# Binder notes: the tryptophan site on a C39-like peptidase domain

The most distinctive feature of this site is an exposed tryptophan on a target loop, a broad aromatic surface that a binder can cover. Around it lie a greasy patch with two neighbouring phenylalanines and a loop rich in aspartate. The target is the peptidase C39-like domain-containing protein from *Lentibacillus amyloliquefaciens*, and the sequence shown may be one domain of it. The binder is an 87-residue minibinder.

Target sequence: MPTGCEATSLAMLLGWGCDRPVSKFEVADALPKGDKVHITESGWRGAHPNKAFVGNPYTDSDDGSYGVFEGPILQTLETFMPGAGINLTGRPFKTILNIVRSGKPVLVWTTLEQRETFFGLSWTDEEGDETDWYENEHAVVLTGIEGNNIMAHDPHTGRAEHYDRVSFEQNWYALGCRAVTLRQAY

Starting binder sequence: RDDDDDDEEDEEKERLFREIRREFQRLNNMQKSAGVNDPEFLDEAFGVFRRVRRIMREFDSGERRKFDIGELRRLLRRIERLMRRIR

Folding the sequences together gives this model.
């Protein structure tokens, strides 16, 4: 499910918060979904990723599917754990780190393998709202801090990873300072 | 001698990658402004989009050796042909 890193990351976050495992397929089923990116007479069109998952989370990206930002993630989180979602988008990076230090996981948007962002495509939704998507957009769950490293569960590798703190901060900013956590665990 | 050939090939691929990205961005801006409502144009533009997207992901992951220079040059020519059709 190469277009499903956000669903997998949300499933990881919910697995921490719920008293049961939550599969990425349950999450993908529950996500609001919108139009794949496609070309028209007036340019590229598709869903806005902060309104719905762009396309189909079960297929690879070749069909105009992309992903989703924090809006639909928070909406979906609400269906699994009403009242539990906390939107951290736009908060200072030190706030994110302090929450992680307190023992709470944080779902964040970043780049794949912590590489520098590069531009992929811009499109417009039905309402005329424009969006950009970096081709190496990714989502992970931060789980700890160790010196200058940030620890995360990475859905791409399926394992815990360590990221350089400085690079991670830069990539998080580049992806719009997007982050989500839970108010509490069971 | 193989190391020198690899370096030259990698440098040319990097140059072609940057040119493809730049020209694809330019094509998208032109299509937004001019508009072309021709199914064959739109199908070709989508095919180019899929290929560019795959190449960008693979270059980002460091898998440059999967592409030959001829493939990249052909993709660039496809983008240029689409741009000429808008004009």
């Amino acid at each position: 499910m190469p277009t499903g890193c956000e669903a997998t990351s949300l499933a990881m976050l919910l697995g921490w918060g719920c008293d049961r495992p939550v599969s990425k397929f349950e999450v993908a089923d529950a996500l609001p979904k919108g139009d794949k990116v496609h070309i028209t007479e007036s340019g590229w069109r598709g869903a806005h990723p902060n309104k719905a998952f762009v396309g189909n989370p079960y297929t690879d990206s070749d069909d105009g599917s992309y992903g989703v930002f924090e809006g639909p993630i928070l909406q979906t989180l609400e269906t699994f754990m009403p009242g539990a979602g906390i939107n951290l988008t736009g908060r200072p990076f030190k706030t994110i780190l302090n929450i992680v230090r307190s023992g709470k996981p944080v779902l964040v948007w970043t780049t794949l393998e912590q590489r520098e962002t590069f531009f992929g495509l811009s499109w417009t939704d039905e309402e005329g709202d424009e969006t950009d998507w970096y081709e190496n957009e990714h989502a992970v769950v931060l789980t700890g801090i160790e010196g200058n490293n940030i620890m995360a569960h990475d859905p791409h590798t399926g394992r815990a990873e360590h990221y350089d703190r400085v690079s991670f901060e830069q990539n998080w900013y580049a992806l719009g300072c997007r982050a989500v956590t839970l108010r509490q665990a069971y | 001698r193989d190391d020198d050939d690899d370096d030259e090939e990698d440098e040319e691929k990097e140059r072609l990658f940057r040119e493809i990205r730049r020209e694809f961005q330019r094509l998208n801006n032109m299509q937004k402004s001019a508009g072309v409502n021709d199914p064959e144009f739109l199908d070709e533009a989508f095919g180019v989009f899929r290929r560019v997207r795959r190449i960008m992901r693979e270059f980002d992951s460091g898998e440059r050796r999967k592409f030959d220079i001829g493939e990249l040059r052909r993709l660039l020519r496809r983008i240029e042909r689409l741009m000429r059709r808008i004009r």

Structures and outcomes alike are computed: modelled complexes are scored to predict binding, and nothing here is measured.

The tryptophan is target Trp44. In the starting model, binder residues Asn28 on helix 1 and Phe46 and Phe49 on helix 2 all meet it. Further along helix 2, Arg53 and Arg57 reach the target's acidic residues, including Glu135, while Met56 and Asp60 lie against target Phe118. Each variant below is compared with the incumbent, the best design so far.

## 1. Methionine in place of Ala45

This variant has one mutation, methionine in place of Ala45 on helix 2. Once it is introduced, the interaction between this binder and the target is predicted to strengthen. Ala45 only grazes target Ile39 and Trp44, whereas Met45 rests firmly against both. There is a cost nearby: Arg53 and Arg57 lose their hydrogen bonds to target Ser61. The likely reason for the gain is size, since a longer hydrophobic side chain covers more of a hydrophobic surface. The variant becomes the incumbent.

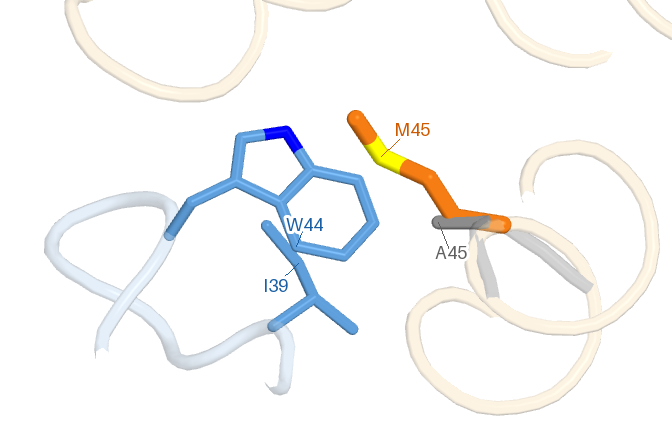
Methionine in place of Ala45, with the old side chain gray, the new one orange, and target residues Ile39 and Trp44 blue. Dashes in these pictures mark polar contacts in a single prediction; the description keeps to bonds found in a majority of the models.

## 2. Histidine in place of Arg53 and tryptophan in place of Arg57

Two mutations on helix 2 are made together: histidine in place of Arg53 and tryptophan in place of Arg57. The interface with the target after this pair is, by prediction, plausibly far less stable. In the incumbent, Arg53 forms a salt bridge with target Glu135, hydrogen-bonds to the backbone of Ser65 and lies along Tyr66. Arg57 forms salt bridges with Asp62 and Glu135. The model finds no trustworthy placement for the variant, so the new contacts cannot be read. Losing positive charge opposite acidic residues is a plausible cause, but the two mutations cannot be separated. The incumbent stays.

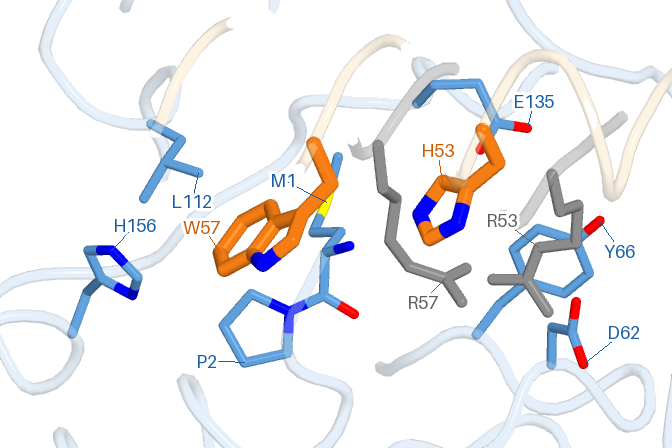
Histidine in place of Arg53 and tryptophan in place of Arg57, shown with target residues Met1, Pro2, Asp62, Tyr66, Leu112, Glu135 and His156.

## 3. Valine in place of Phe46 and leucine in place of Arg53

This variant combines valine in place of Phe46 with leucine in place of Arg53, both on helix 2. The likely effect of the pair is that predicted binding gets much weaker. Phe46 sits against target Trp44 and Asp63 in the incumbent, and Arg53 holds Glu135, Tyr66 and the backbone of Ser65. Again the model does not settle on a reliable pose. Valine is smaller and not aromatic, and leucine cannot pair with an acid, so either change could contribute; this variant does not say which matters more. The incumbent is kept.

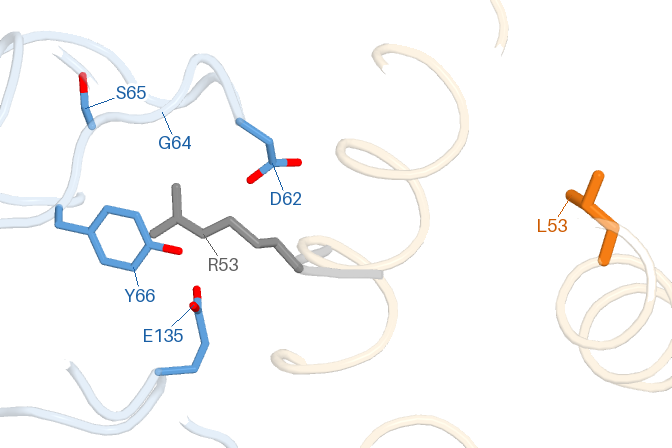
Leucine in place of Arg53, laid onto the earlier design's pose, with target residues Asp62, Gly64, Ser65, Tyr66 and Glu135.

## 4. Threonine in place of Phe24 and asparagine in place of Arg57

Here one mutation falls on each helix: threonine in place of Phe24 on helix 1 and asparagine in place of Arg57 on helix 2. Once both are introduced, the interaction between this binder and the target is predicted to weaken greatly. Phe24 lies against target Trp44 and Phe119 in the incumbent, while Arg57 pairs with Asp62 and Glu135. No dependable pose emerges for the variant. The swaps remove an aromatic ring and a positive charge, both plausible losses at this site, but their shares remain unknown. The incumbent stays in place.

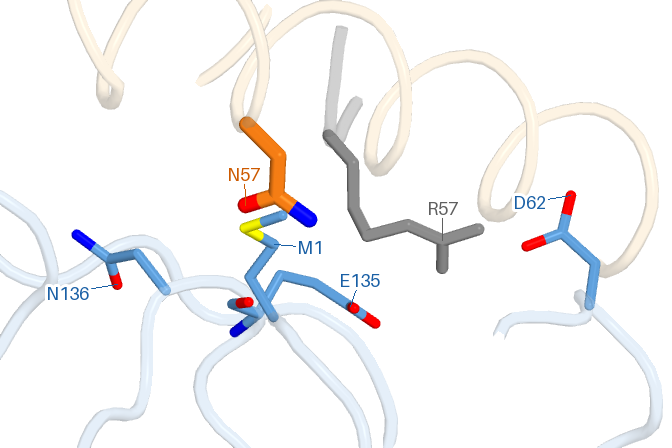
Asparagine in place of Arg57, shown with target residues Met1, Asp62, Glu135 and Asn136.

## 5. Asparagine in place of Met56

The single mutation is asparagine in place of Met56 on helix 2. The interface with the target after it is, by prediction, plausibly much less stable. Met56 nestles against target Phe118 and Phe119 in the incumbent. With asparagine the model cannot place the binder with confidence, so there are no new contacts to compare. A likely reason is polarity: asparagine is a poorer partner than methionine for two phenylalanines. The incumbent is unchanged.

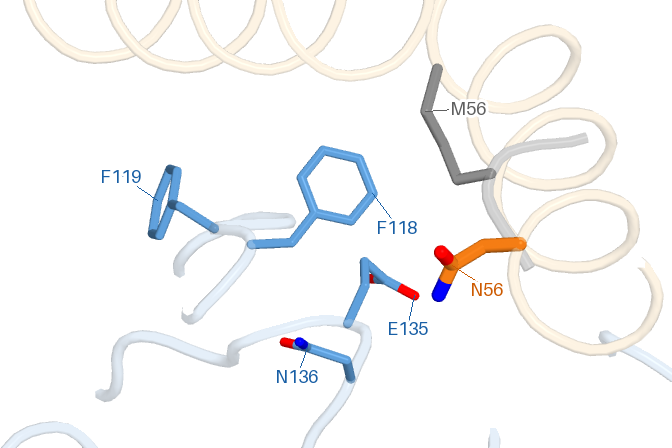
Asparagine in place of Met56, shown with target residues Phe118, Phe119, Glu135 and Asn136.

## 6. Isoleucine in place of Phe49 and asparagine in place of Asp60

Two helix 2 mutations are paired: isoleucine in place of Phe49 and asparagine in place of Asp60. The likely effect is that predicted binding gets much weaker. Phe49 touches target Trp44, Gly64, Tyr66 and Leu121; Ile49 keeps only Trp44 and Leu121. Asp60 gives up its salt bridge with Arg115 and its contact with Phe118, and Asn60 meets Leu112 instead. The whole pose shifts, and Asn28 loses Trp44 altogether. The smaller, non-aromatic isoleucine may cover the site less well, but the mutations arrive together and neither can be blamed alone. The incumbent holds.

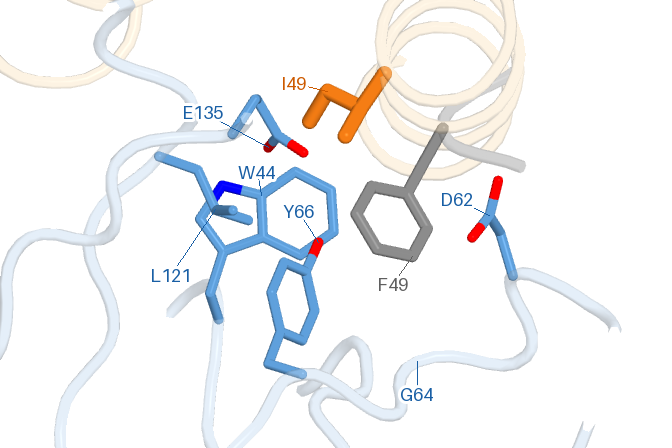
Isoleucine in place of Phe49, shown with target residues Trp44, Asp62, Gly64, Tyr66, Leu121 and Glu135.

## 7. Glutamine in place of Arg54

This variant has glutamine in place of Arg54 on helix 2. Once it is introduced, the interaction between this binder and the target is predicted to persist essentially unaltered. Arg54 forms a salt bridge with target Asp62, and Gln54 makes only slight contact there. The lost charge pair may matter little because Arg57 also pairs with Asp62 in the incumbent. With no predicted gain, the mutation is not carried forward.

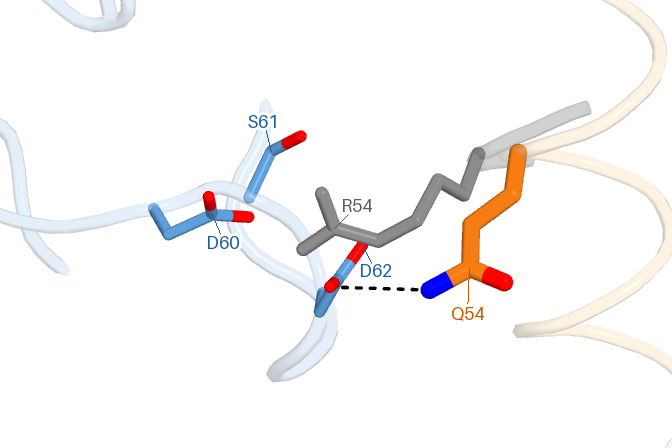
Glutamine in place of Arg54, shown with target residues Asp60, Ser61 and Asp62.

## 8. Serine in place of Asp60

The mutation is serine in place of Asp60, on helix 2. The interface with the target after it is, by prediction, plausibly much less stable. Asp60 forms a salt bridge with target Arg115 and lies against Phe118. The variant has no pose firm enough to show what Ser60 does. Serine is shorter and uncharged, so it may fail to replace those contacts. The incumbent remains.

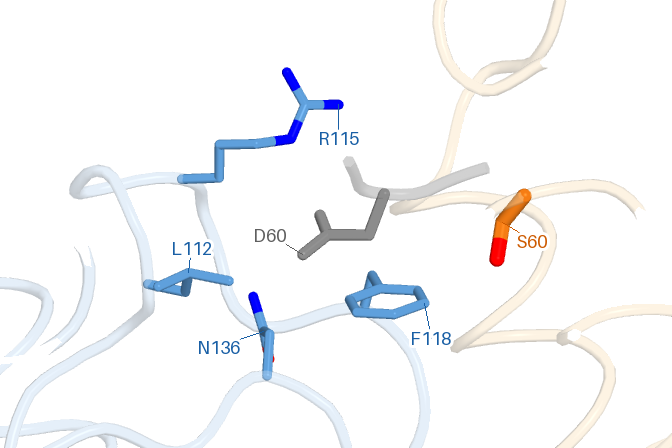
Serine in place of Asp60, laid onto the earlier design's pose, with target residues Leu112, Arg115, Phe118 and Asn136.

## 9. Serine in place of Gln25 and asparagine in place of Asp60

This variant joins serine in place of Gln25 on helix 1 to asparagine in place of Asp60 on helix 2. The likely effect of the pair is that predicted binding gets stronger. Gln25 has only light contact with target Phe119 and Gly120, and Ser25 has no lasting contact. Asn60 loses the salt bridge with Arg115 but makes a hydrogen bond to it through its own backbone, and it touches Phe118 and Asn136. Gln31 loses its contact with Ile39. These contacts do not clearly explain the gain, and the two mutations are not separated. Both are carried forward in the new incumbent.

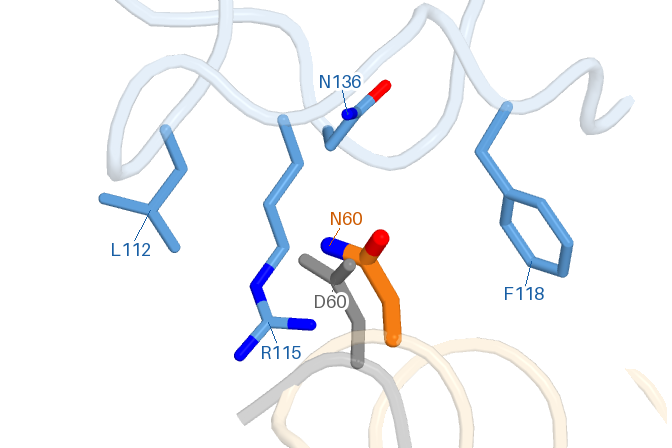
Asparagine in place of Asp60, shown with target residues Leu112, Arg115, Phe118 and Asn136.

## 10. Alanine in place of Asn28

The mutation is alanine in place of Asn28 on helix 1. Once it is introduced, the interaction between this binder and the target is predicted to weaken sharply. Asn28 hydrogen-bonds to target Trp44 and rests against it; Ala28 meets Phe119 instead. The pose shifts: Phe24 leaves Trp44, and Phe17 leaves Phe118. Ser25 gains a hydrogen bond to the backbone of Phe119 while Arg21 loses its own. Alanine has no polar side-chain group to replace the bond to Trp44, which probably contributes. The incumbent stays.

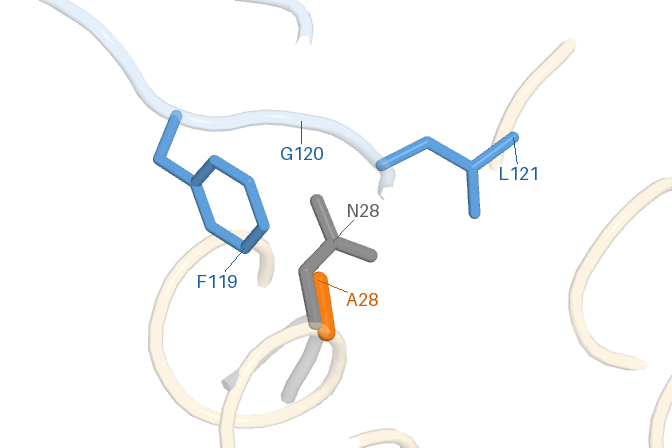
Alanine in place of Asn28, with the old binder laid onto the new pose and target residues Phe119, Gly120 and Leu121.

## 11. Leucine in place of Phe46 and asparagine in place of Met56

Both mutations are on helix 2: leucine in place of Phe46 and asparagine in place of Met56. The interface with the target after this pair is, by prediction, plausibly less stable. Leu46 still lies against target Trp44. Asn56 keeps Phe118 and gains a hydrogen bond to Asn136, but loses Gly120. The pose shifts, taking Phe24 off Trp44 and Phe17 off Phe118. The new polar contact evidently does not make up for the rest, though the pair hides each mutation's share. The incumbent is retained.

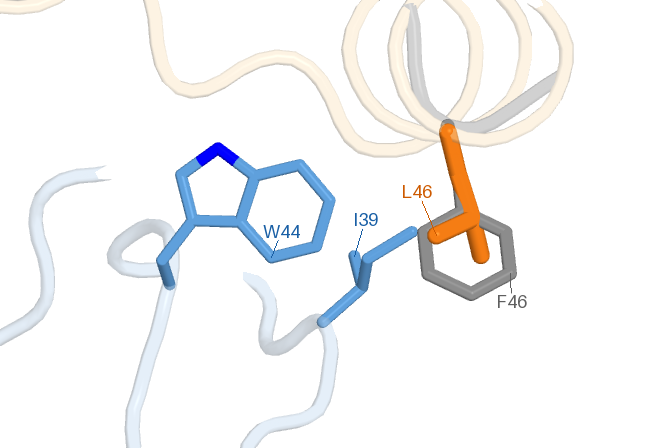
Leucine in place of Phe46, with the old binder laid onto the new pose and target residues Ile39 and Trp44.

## 12. Tyrosine in place of Ser61

This variant has tyrosine in place of Ser61, near the end of the interface on helix 2. The likely effect is that predicted binding gets neither stronger nor weaker. Ser61 has no lasting contact with the target, whereas Tyr61 lies against Leu112, Glu113 and Arg115. The added contacts bring no predicted benefit, and the model gives no clear reason why. The incumbent keeps Ser61.

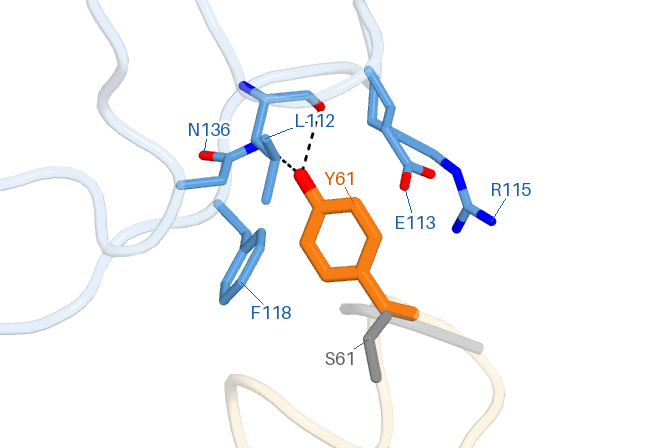
Tyrosine in place of Ser61, shown with target residues Leu112, Glu113, Arg115, Phe118 and Asn136.

## 13. Alanine in place of Asn28 and arginine in place of Asn29

Two neighbours on helix 1 change together: alanine in place of Asn28 and arginine in place of Asn29. Once both are introduced, the interaction between this binder and the target is predicted to weaken greatly. Asn28 gives up its hydrogen bond and contact with target Trp44, and Ala28 touches Phe119. Asn29 has no lasting contact, while Arg29 reaches Phe119. Phe24 also leaves Trp44, and Arg21 and Gln31 lose hydrogen bonds to the target backbone. The loss of Asn28 is a likely contributor, as alanine there is also predicted to be harmful alone. The incumbent stands.

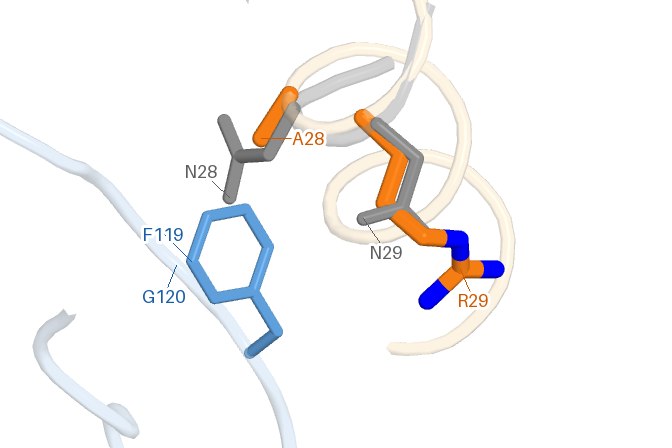
Alanine in place of Asn28 and arginine in place of Asn29, with the old binder laid onto the new pose and target residues Phe119 and Gly120.

## 14. Leucine in place of Phe46

Leucine in place of Phe46 now comes alone. The interface with the target after it is, by prediction, plausibly much less stable. Phe46 rests against target Trp44; Leu46 only skims Trp44 and Ile39. Phe24 loses Trp44 and Phe49 loses Gly64, while Gln31 gains a hydrogen bond to the backbone of Glu41. Leucine lacks the aromatic ring and probably covers the tryptophan less well. The incumbent is unchanged.

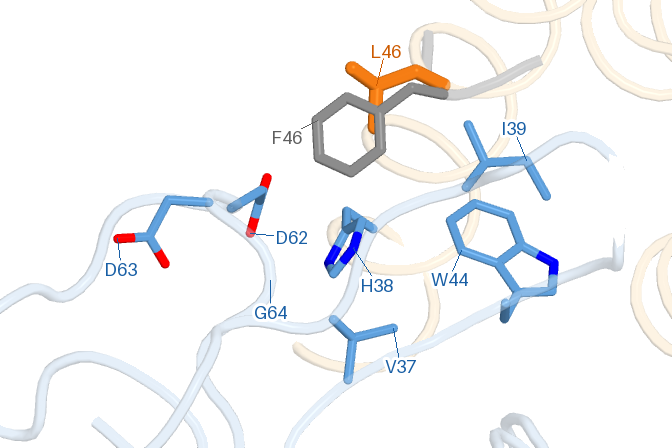
Leucine in place of Phe46, shown with target residues Val37, His38, Ile39, Trp44, Asp62, Asp63 and Gly64.

## 15. Asparagine in place of Met56 and tyrosine in place of Ser61

The last variant pairs asparagine in place of Met56 with tyrosine in place of Ser61, both on helix 2. The likely effect is that predicted binding gets weaker. Asn56 keeps target Phe118 and gains a hydrogen bond to Asn136 but loses Gly120. Tyr61 now touches His156. The pose shifts, and Phe24 and Phe17 leave Trp44 and Phe118. Replacing Met56 is the likelier source of the loss, because tyrosine at 61 alone is predicted to be neutral. The incumbent is not replaced.

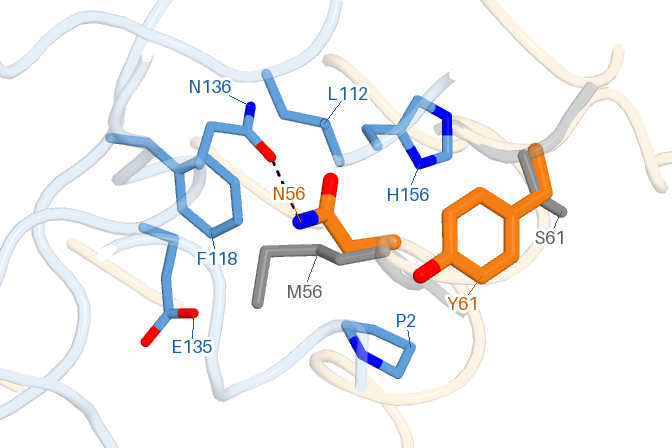
Asparagine in place of Met56 and tyrosine in place of Ser61, with the old binder laid onto the new pose and target residues Pro2, Leu112, Phe118, Glu135, Asn136 and His156.

## The final design

The overall best is the variant from section 9, carrying Met45, Ser25 and Asn60. It is predicted to bind far better than the starting design, with a confidently modelled interface.

Final binder sequence: RDDDDDDEEDEEKERLFREIRREFSRLNNMQKSAGVNDPEFLDEMFGVFRRVRRIMREFNSGERRKFDIGELRRLLRRIERLMRRIR

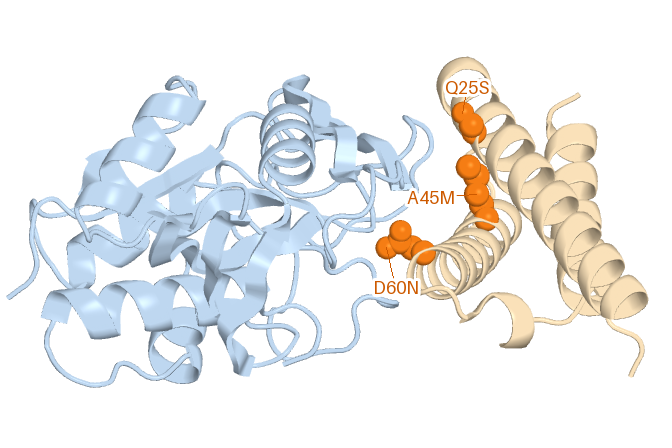
The whole final complex, with the target pale blue, the binder pale orange, and the side chains that differ from the start (Ser25, Met45 and Asn60) as orange spheres.

## What this target wants from a binder

The predictions favor a binder that covers target Trp44 well. Phenylalanine at 46 is the best supported choice: leucine is predicted to be harmful alone, and both leucine and valine accompany losses in pairs. Asparagine at 28 adds a hydrogen bond to Trp44, and alanine is a poor substitute. Methionine at 45 extends the hydrophobic cover to Ile39. Phe24 and Phe49 also look worth keeping, but each is tested only alongside another mutation.

Against the Phe118 patch, position 56 calls for a hydrophobic side chain such as methionine. Asparagine there is predicted to be harmful alone and accompanies losses in both pairs, even when it gains a hydrogen bond.

Facing Asp62 and Glu135, arginines at 53 and 57 suit the target's negative charge. Avoiding uncharged replacements is sensible, though neither position is tested alone. Arg54 is more tolerant, since glutamine is predicted to serve about as well.

At position 60, asparagine belongs to the best design, but its benefit is not separated from that of Ser25; serine in place of the original aspartate is predicted to be harmful. Position 61 offers little: a large tyrosine adds contacts without predicted gain. More contact is not, by itself, a better interface.